The target is an NFACT RNA-binding domain-containing protein from Chlorovirus.

Target sequence: MKTINFNGYTIVAGQNARENDMLTLQSSGNDMWFHVENIPGSHVILKDAVEVTKDVINYAAFIAASMSKGKGNVNVIYTNIYNVEKRKFSKPGEVFVESYQHVSINLK

Starting nanobody (VHH), numbered sequentially along the chain: QLQLVESGGGLVQAGGSLRLSCTASGSADLMGWFRQGPGKEREFVAVIWVSNGAVYYVDSVKGRFTISRDNAKNTLYLQMNSLKSEDTAVYYCAAPHMSPEPATYWGKGTRVTVSS

Folding the sequences together gives this model.
């Protein structure tokens, strides 16, 4: 797993399907989950995302986009961890997300 | 353990340009620039992902500032164009260390003053 500090927040990224599952299933409370839309990539957790600014959200989204298979202009989805579900027959690293927001990241 | 040394700060007229440099003593996954204006908290400016060159900017500098890196010299640059008075700050080179025990390495800063 990779961990980074930004503006007083902690951001954690999984590096493989097992780490993504462990990270996401161990996350709770006000944690915010980030992942590139419809592209393989890391699960990224913004820990304790209370009163976060747009800059913090965009930075976490940049980390998720950079640790993905995406190129060019990439959509990153994000949501509170409560909206992220690991279902009984999910593949490693696979989760279900019902409600989320988007941010666009340009990977030049 | 990682040392960062900034240079290139100075006094410049509004609308002008400056290029900041930061030489690193080692490698990092991310390198970037932060700034602290008078009476303000330190704020993010720009970051580059070292391995693939992906960049991200705060909205207020987008289109005016360009972050880049010379891999051979292990040097990070910030080209600042169309400078405004609100860009006046001490600019810090930073290397966020992505590890189980994360840390951010900071340079000592270089002062940029934009006169109107």
């Amino acid at each position: 797993m990779k961990t980074i500090n930004f503006n007083g927040y902690t951001i954690v990224a999984g590096q493989n399907a097992r780490e993504n599952d462990m990270l996401t299933l161990q996350s709770s409370g006000n944690d915010m989950w980030f992942h590139v839309e419809n592209i393989p990539g890391s699960h990224v957790i913004l820990k304790d995302a209370v009163e976060v600014t747009k800059d913090v959200i965009n930075y976490a989204a940049f980390i998720a986009a950079s640790m993905s298979k995406g190129k060019g202009n990439v959509n990153v989805i994000y949501t509170n961890i409560y909206n992220v579900e690991k279902r009984k027959f999910s593949k490693p690293g696979e989760v279900f997300v019902e409600s989320y927001q988007h941010v666009s990241i340009n990977l030049k | 353990q990682l040392q960062l040394v900034e240079s290139g700060g100075g006094l410049v007229q509004a609308g002008g340009s400056l290029r900041l440099s930061c030489t690193a003593s080692g490698s990092a996954d991310l390198m970037g620039w932060f700034r602290q204006g008078p009476g303000k908290e330190r704020e993010f400016v720009a970051v580059i992902w070292v391995s693939n060159g992906a960049v991200y900017y705060v909205d207020s500098v987008k289109g005016r500032f360009t972050i880049s890196r010379d891999n051979a010299k292990n040097t990070l640059y910030l080209q600042m164009n169309s400078l405004k008075s609100e860009d006046t700050a001490v600019y810090y080179c930073a290397a966020p260390h992505m590890s189980p025990e994360p840390a951010t390495y900071w340079g000592k800063g270089t002062r940029v003053t934009v006169s109107s």

The structures here are computed, so read every binding effect as a prediction, not a measurement.

## Design 1: S99→T

The binder's S99 makes a backbone-to-backbone hydrogen bond with the target's T3. Is binding gained or reduced with S99→T?

Prediction: Reduced, so the starting design remains the running best. The variant has no reliable modelled pose. Threonine's branched side chain may disturb the backbone shape that this bond needs.

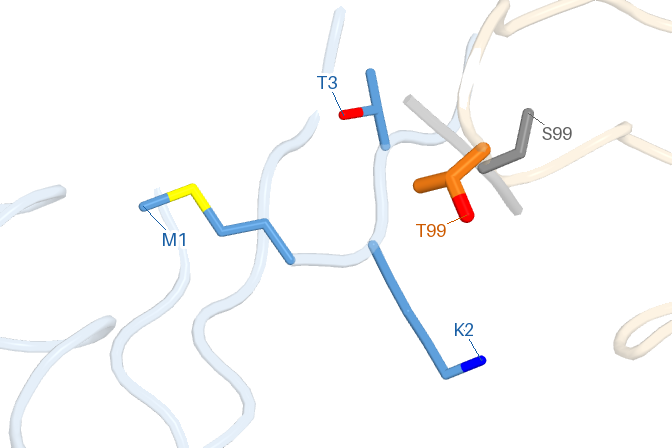
S99→T beside target M1, K2 and T3, with the old side chain gray, the new one orange and target residues blue. Each close-up shows one of several predicted models, with close polar atoms joined by dashes; a bond that most other predictions lack is treated as absent in the text.

## Design 2: W49→L

The binder's W49 lies against F62, I63, S66 and M67 on a target helix. Does W49→L compromise binding?

Prediction: Yes, severely. No convincing arrangement of the complex emerges, so there are no new contacts to explain the loss.

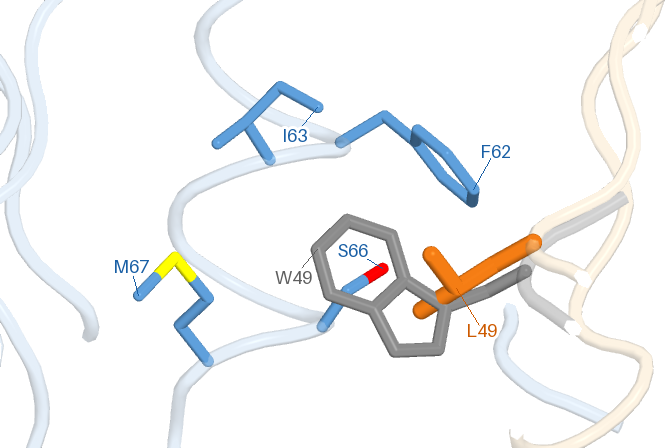
W49→L with target F62, I63, S66 and M67.

## Design 3: P102→Y

The binder's P102 rests on T3, I4 and N5 of a target strand. What does P102→Y do to affinity?

Prediction: Lowers it sharply, leaving the binder's placement uncertain. Proline's compact, rigid ring may hold the loop in a shape that tyrosine cannot maintain.

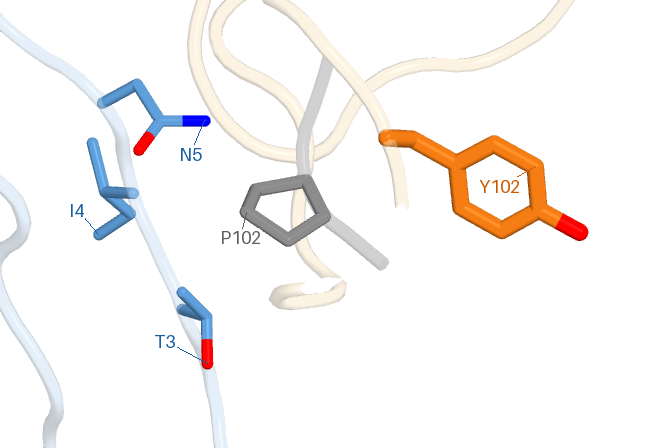
P102→Y with target T3, I4 and N5.

## Design 4: V55→W

The binder's V55 only grazes target F62 and N106. Would V55→W strengthen the binder's grip?

Prediction: No, binding stays roughly where it was, and valine is kept. Tryptophan reaches target N106 and K108, but contact at this end of the chain seems to add little.

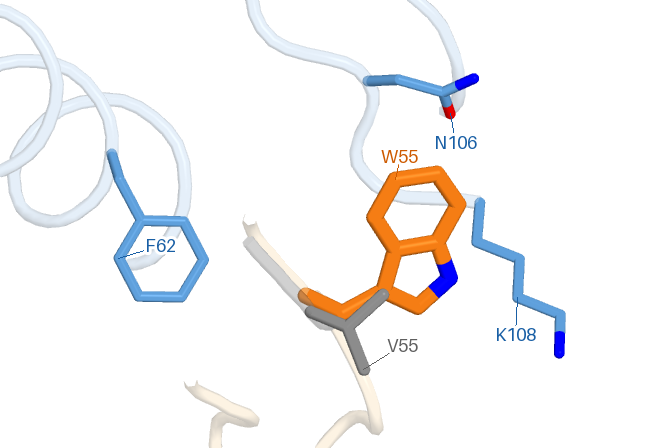
V55→W with target F62, N106 and K108.

## Design 5: P96→Q

The binder's P96 sits against target I4. Would dropping P96→Q from the panel mean missing a better binder?

Prediction: Yes, it binds far better and becomes the running best. Glutamine keeps the I4 contact and adds a hydrogen bond to the backbone of target N5, which proline cannot donate. That bond probably outweighs two losses: binder D29's salt bridge with target K2, and binder P102's contact with I4.

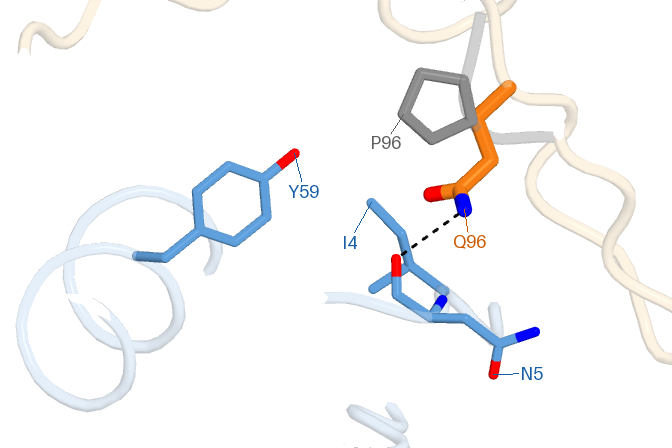
P96→Q with target I4, N5 and Y59.

## Design 6: Q96→I

The binder's Q96 now touches target I4 and hydrogen-bonds to the N5 backbone. What's the binding verdict on Q96→I?

Prediction: Unfavorable, with weaker binding, so glutamine stays. Isoleucine still meets I4, but its hydrocarbon side chain cannot form the hydrogen bond, which suggests that the bond matters. Binder L30 also loses touch with I4.

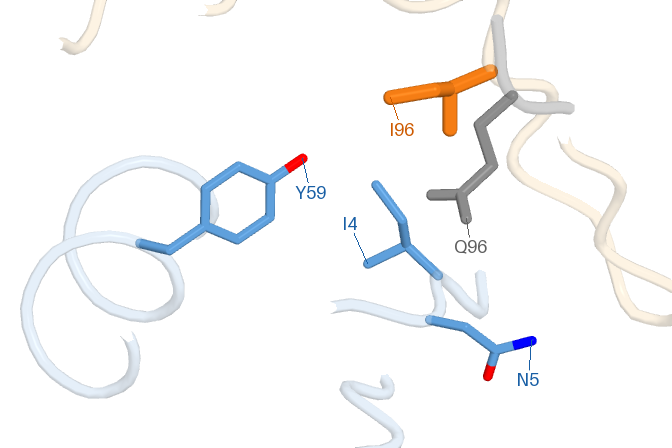
Q96→I with target I4, N5 and Y59.

## Design 7: V47→F

The binder's V47 nestles against Y59 and F62 on the target helix. Is binding gained or reduced with V47→F?

Prediction: Greatly reduced. Phenylalanine touches the same pair, and binder Q96 gains a hydrogen bond to Y59. However, binder F44 loses contact with Y59, and binder D59 loses its salt bridge with target K54. The bulky ring probably pushes neighboring contacts apart.

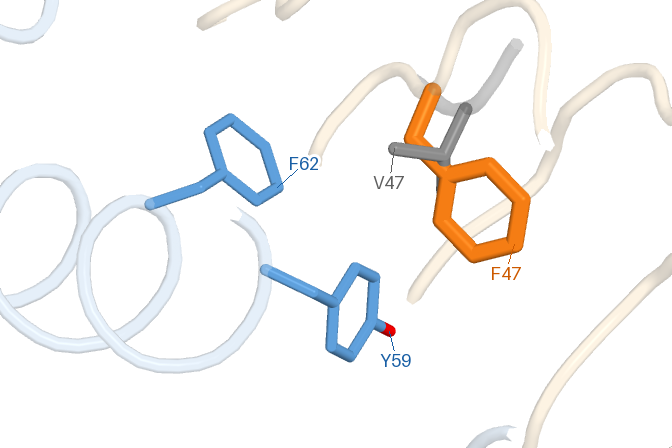
V47→F with target Y59 and F62.

## Design 8: P102→R

In the running best, the binder's P102 leans on target T3. Does P102→R compromise binding?

Prediction: Yes, badly. Arginine merely brushes target N5. Binder N52 gains a hydrogen bond to the backbone of target S66, but binder W49 parts from target F62. A long, flexible, charged side chain seems a poor substitute for proline's snug ring.

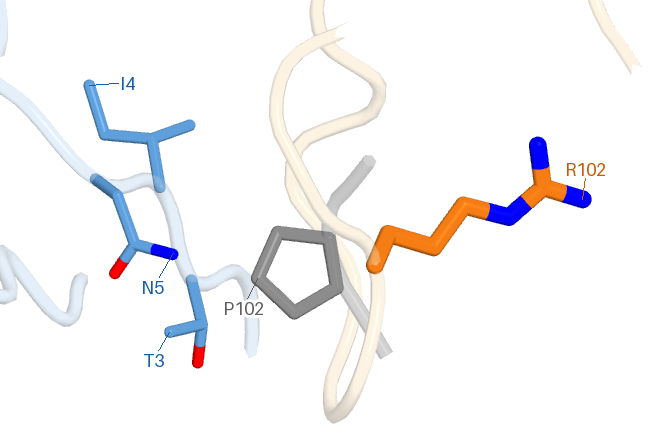
P102→R with target T3, I4 and N5.

## Design 9: W49→N

The binder's W49 still covers target F62, I63, S66 and M67. What does W49→N do to affinity?

Prediction: Leaves it about unchanged, and tryptophan stays. Asparagine only skims F62 and S66, but other contacts may compensate: binder N52 hydrogen-bonds to the S66 backbone, and binder P102 regains target I4. Leucine was tried before Q96 was present, so its much poorer result may reflect the surrounding design as well as the side chain.

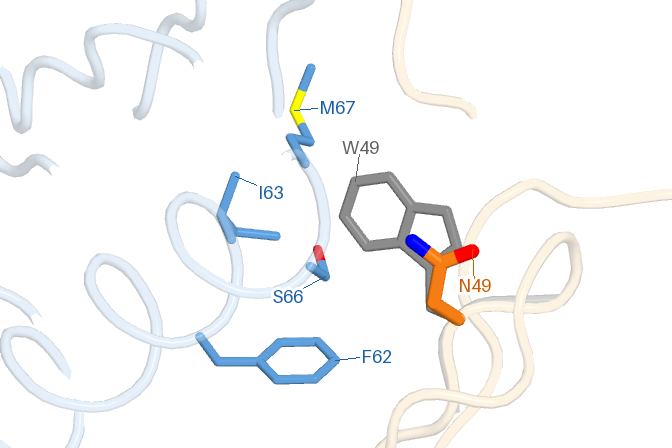
W49→N with target F62, I63, S66 and M67.

## Design 10: Q96→W

The binder's Q96 combines contact with target I4 and a hydrogen bond to the N5 backbone. Would Q96→W strengthen the grip?

Prediction: Yes, and this design becomes the running best. Tryptophan, whose ring NH is also a donor, keeps both interactions and reaches target F6 and Y59. Binder T104 gains its own hydrogen bond to the N5 backbone, while binder L30 leaves I4. The likely advantage is a broad hydrophobic surface that does not cost the polar anchor.

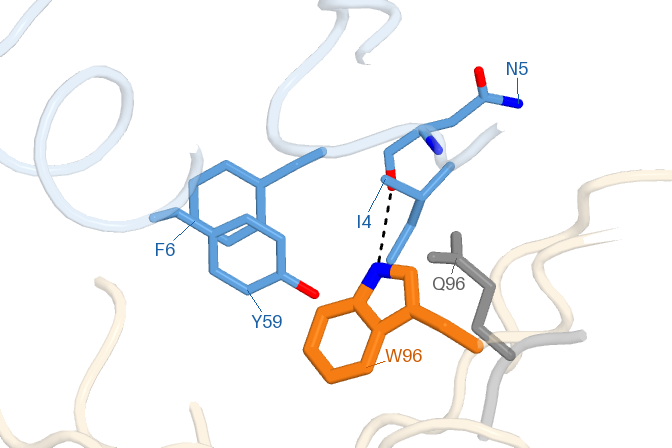
Q96→W with target I4, N5, F6 and Y59.

## Design 11: V47→F

With W96 in place, the binder's V47 still contacts target Y59 and F62. Would skipping V47→F this time mean missing a better binder?

Prediction: No, binding declines steeply, and the variant cannot be placed with confidence. A large loss in two different designs suggests that there is too little room here for an aromatic ring.

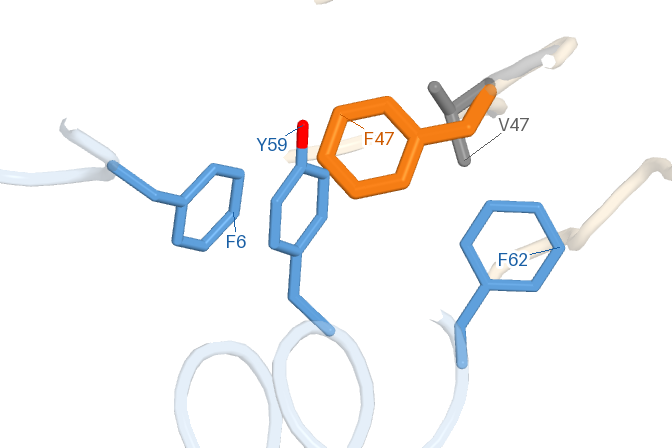
V47→F laid onto the earlier design's pose, with target F6, Y59 and F62.

## Design 12: Y56→L

The binder's Y56 hydrogen-bonds to target N58 and presses against N58, F62 and I105. What's the binding verdict on Y56→L?

Prediction: Favorable, with stronger binding, making this the running best. Leucine gives up the hydrogen bond and I105, and settles against target N58, Y59 and F62. Binder L30 returns to target I4, while binder T104 loses its bond to target N5. A closer nonpolar fit on the helix may be worth more than the lost hydrogen bonds.

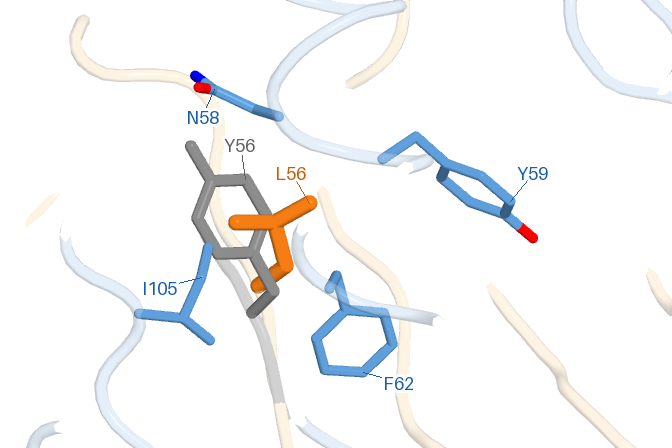
Y56→L with target N58, Y59, F62 and I105.

## Design 13: W49→M

The binder's W49 again spans target F62, I63, S66 and M67. Is binding gained or reduced with W49→M?

Prediction: Neither; it's about the same, so the swap is not carried forward. Methionine keeps F62 and S66, and binder S99 gains a hydrogen bond to the backbone of target T3. Tryptophan's full coverage appears dispensable in this design.

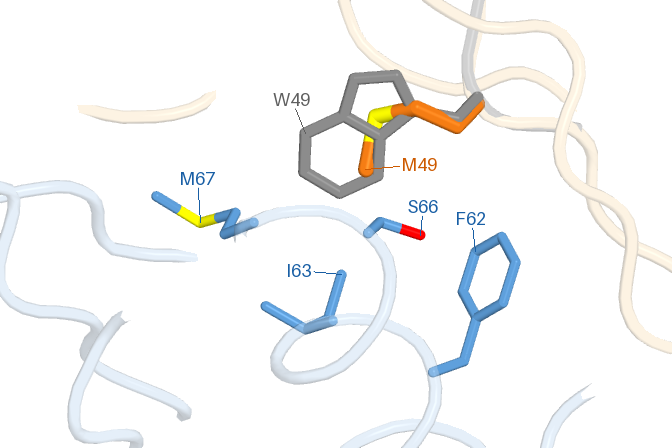
W49→M with target F62, I63, S66 and M67.

## Design 14: M98→Y

The binder's M98 lies along K2 and I4 of the target strand. Does M98→Y compromise binding?

Prediction: Yes, heavily, and no dependable pose is found. Flexible methionine can probably follow this surface in a way that a stiff aromatic ring cannot.

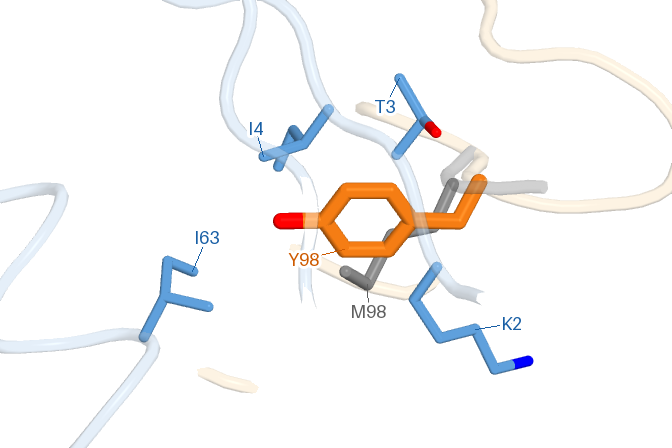
M98→Y laid onto the earlier design's pose, with target K2, T3, I4 and I63.

## Design 15: G53→D

The binder's G53 has no consistent contact with the target. What does G53→D do to affinity?

Prediction: Leaves it essentially unchanged, and glycine is retained. Aspartate finds no lasting partner either, which probably explains why the charge matters little. Elsewhere, binder S99 gains a backbone-to-backbone hydrogen bond with target T3, and binder L30 loses target I4.

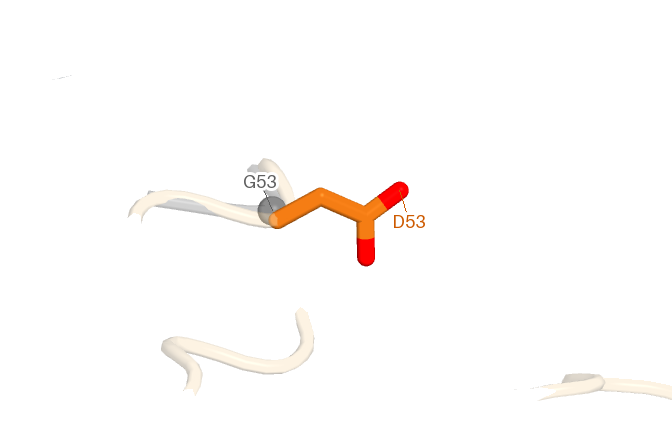
G53→D, with no target residue near enough to draw.

## Design 16: M98→V

The binder's M98 remains against target K2 and I4. Would M98→V strengthen the grip?

Prediction: No, it weakens it. Valine touches both residues, but binder L30 and W96 lose contact with I4. The shorter, branched side chain may shift how the loop sits on the strand.

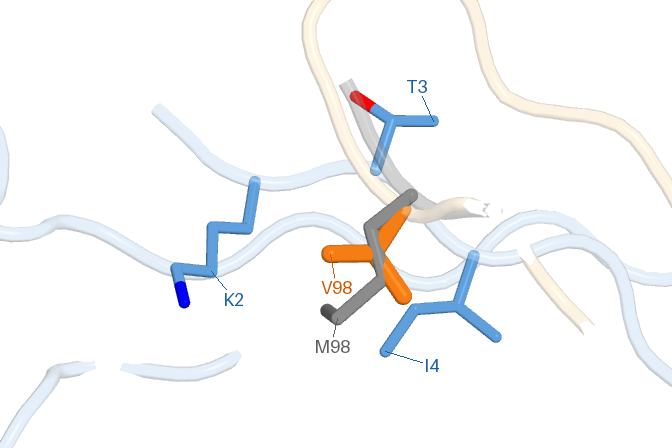
M98→V with target K2, T3 and I4.

## Design 17: P102→I

The binder's P102 still rests on target T3. Would leaving out P102→I mean missing a better binder?

Prediction: No, binding falls sharply. Isoleucine touches target T3 and N5, while binder L30 loses target I4. These contacts do not explain so large a drop. Since tyrosine and arginine also fare badly, proline's restraint on the backbone is the likelier factor.

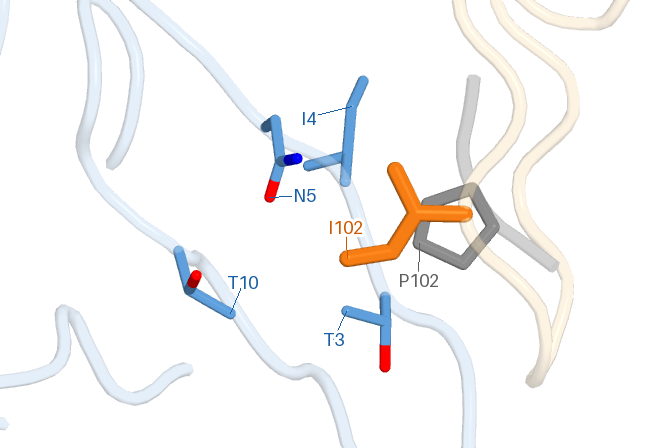
P102→I with target T3, I4, N5 and T10.

## The overall best

Design 12 is the overall best. It carries P96→W, reached by way of glutamine, and Y56→L. Its interface is modelled with confidence, and it is predicted to bind far better than the start.

Final sequence: QLQLVESGGGLVQAGGSLRLSCTASGSADLMGWFRQGPGKEREFVAVIWVSNGAVLYVDSVKGRFTISRDNAKNTLYLQMNSLKSEDTAVYYCAAWHMSPEPATYWGKGTRVTVSS

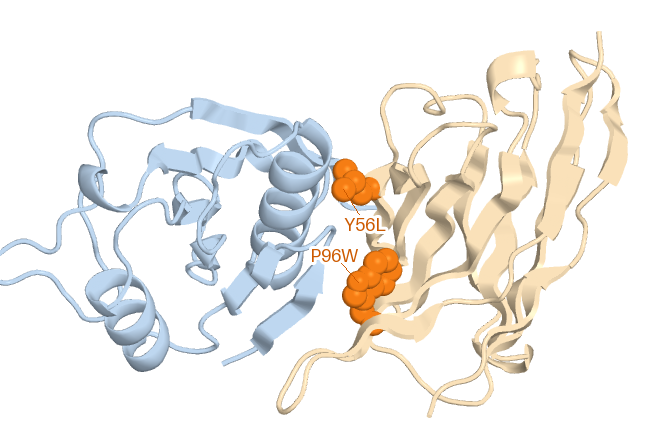
The whole final complex, with the target pale blue, the binder pale orange and side chains that differ from the start as orange spheres.

## What this target wants

The predictions favor a binder that covers both the target's strand from K2 to F6 and its helix around Y59 and F62. At the strand, binder position 96 does best with a side chain that touches target I4 and donates a hydrogen bond to the N5 backbone, with tryptophan ahead of glutamine. Flexible M98 and rigid P102 are preferred in the same loop, while binder L30, F34 and F44 add hydrophobic contacts.

At the helix, the predictions favor modest nonpolar side chains on the binder: valine at 47 and leucine at 56. Binder D59 adds a salt bridge to target K54. Binder W49 gives broad coverage, though asparagine and methionine each match it in an improved design.

The swaps to avoid are those predicted to weaken binding: phenylalanine at 47, isoleucine or proline at 96, tyrosine or valine at 98, and every tested replacement of P102, plus leucine at 49 and threonine at 99, both tried only in the starting design. Extra bulk at 55 or a negative charge at 53 is expected to change little.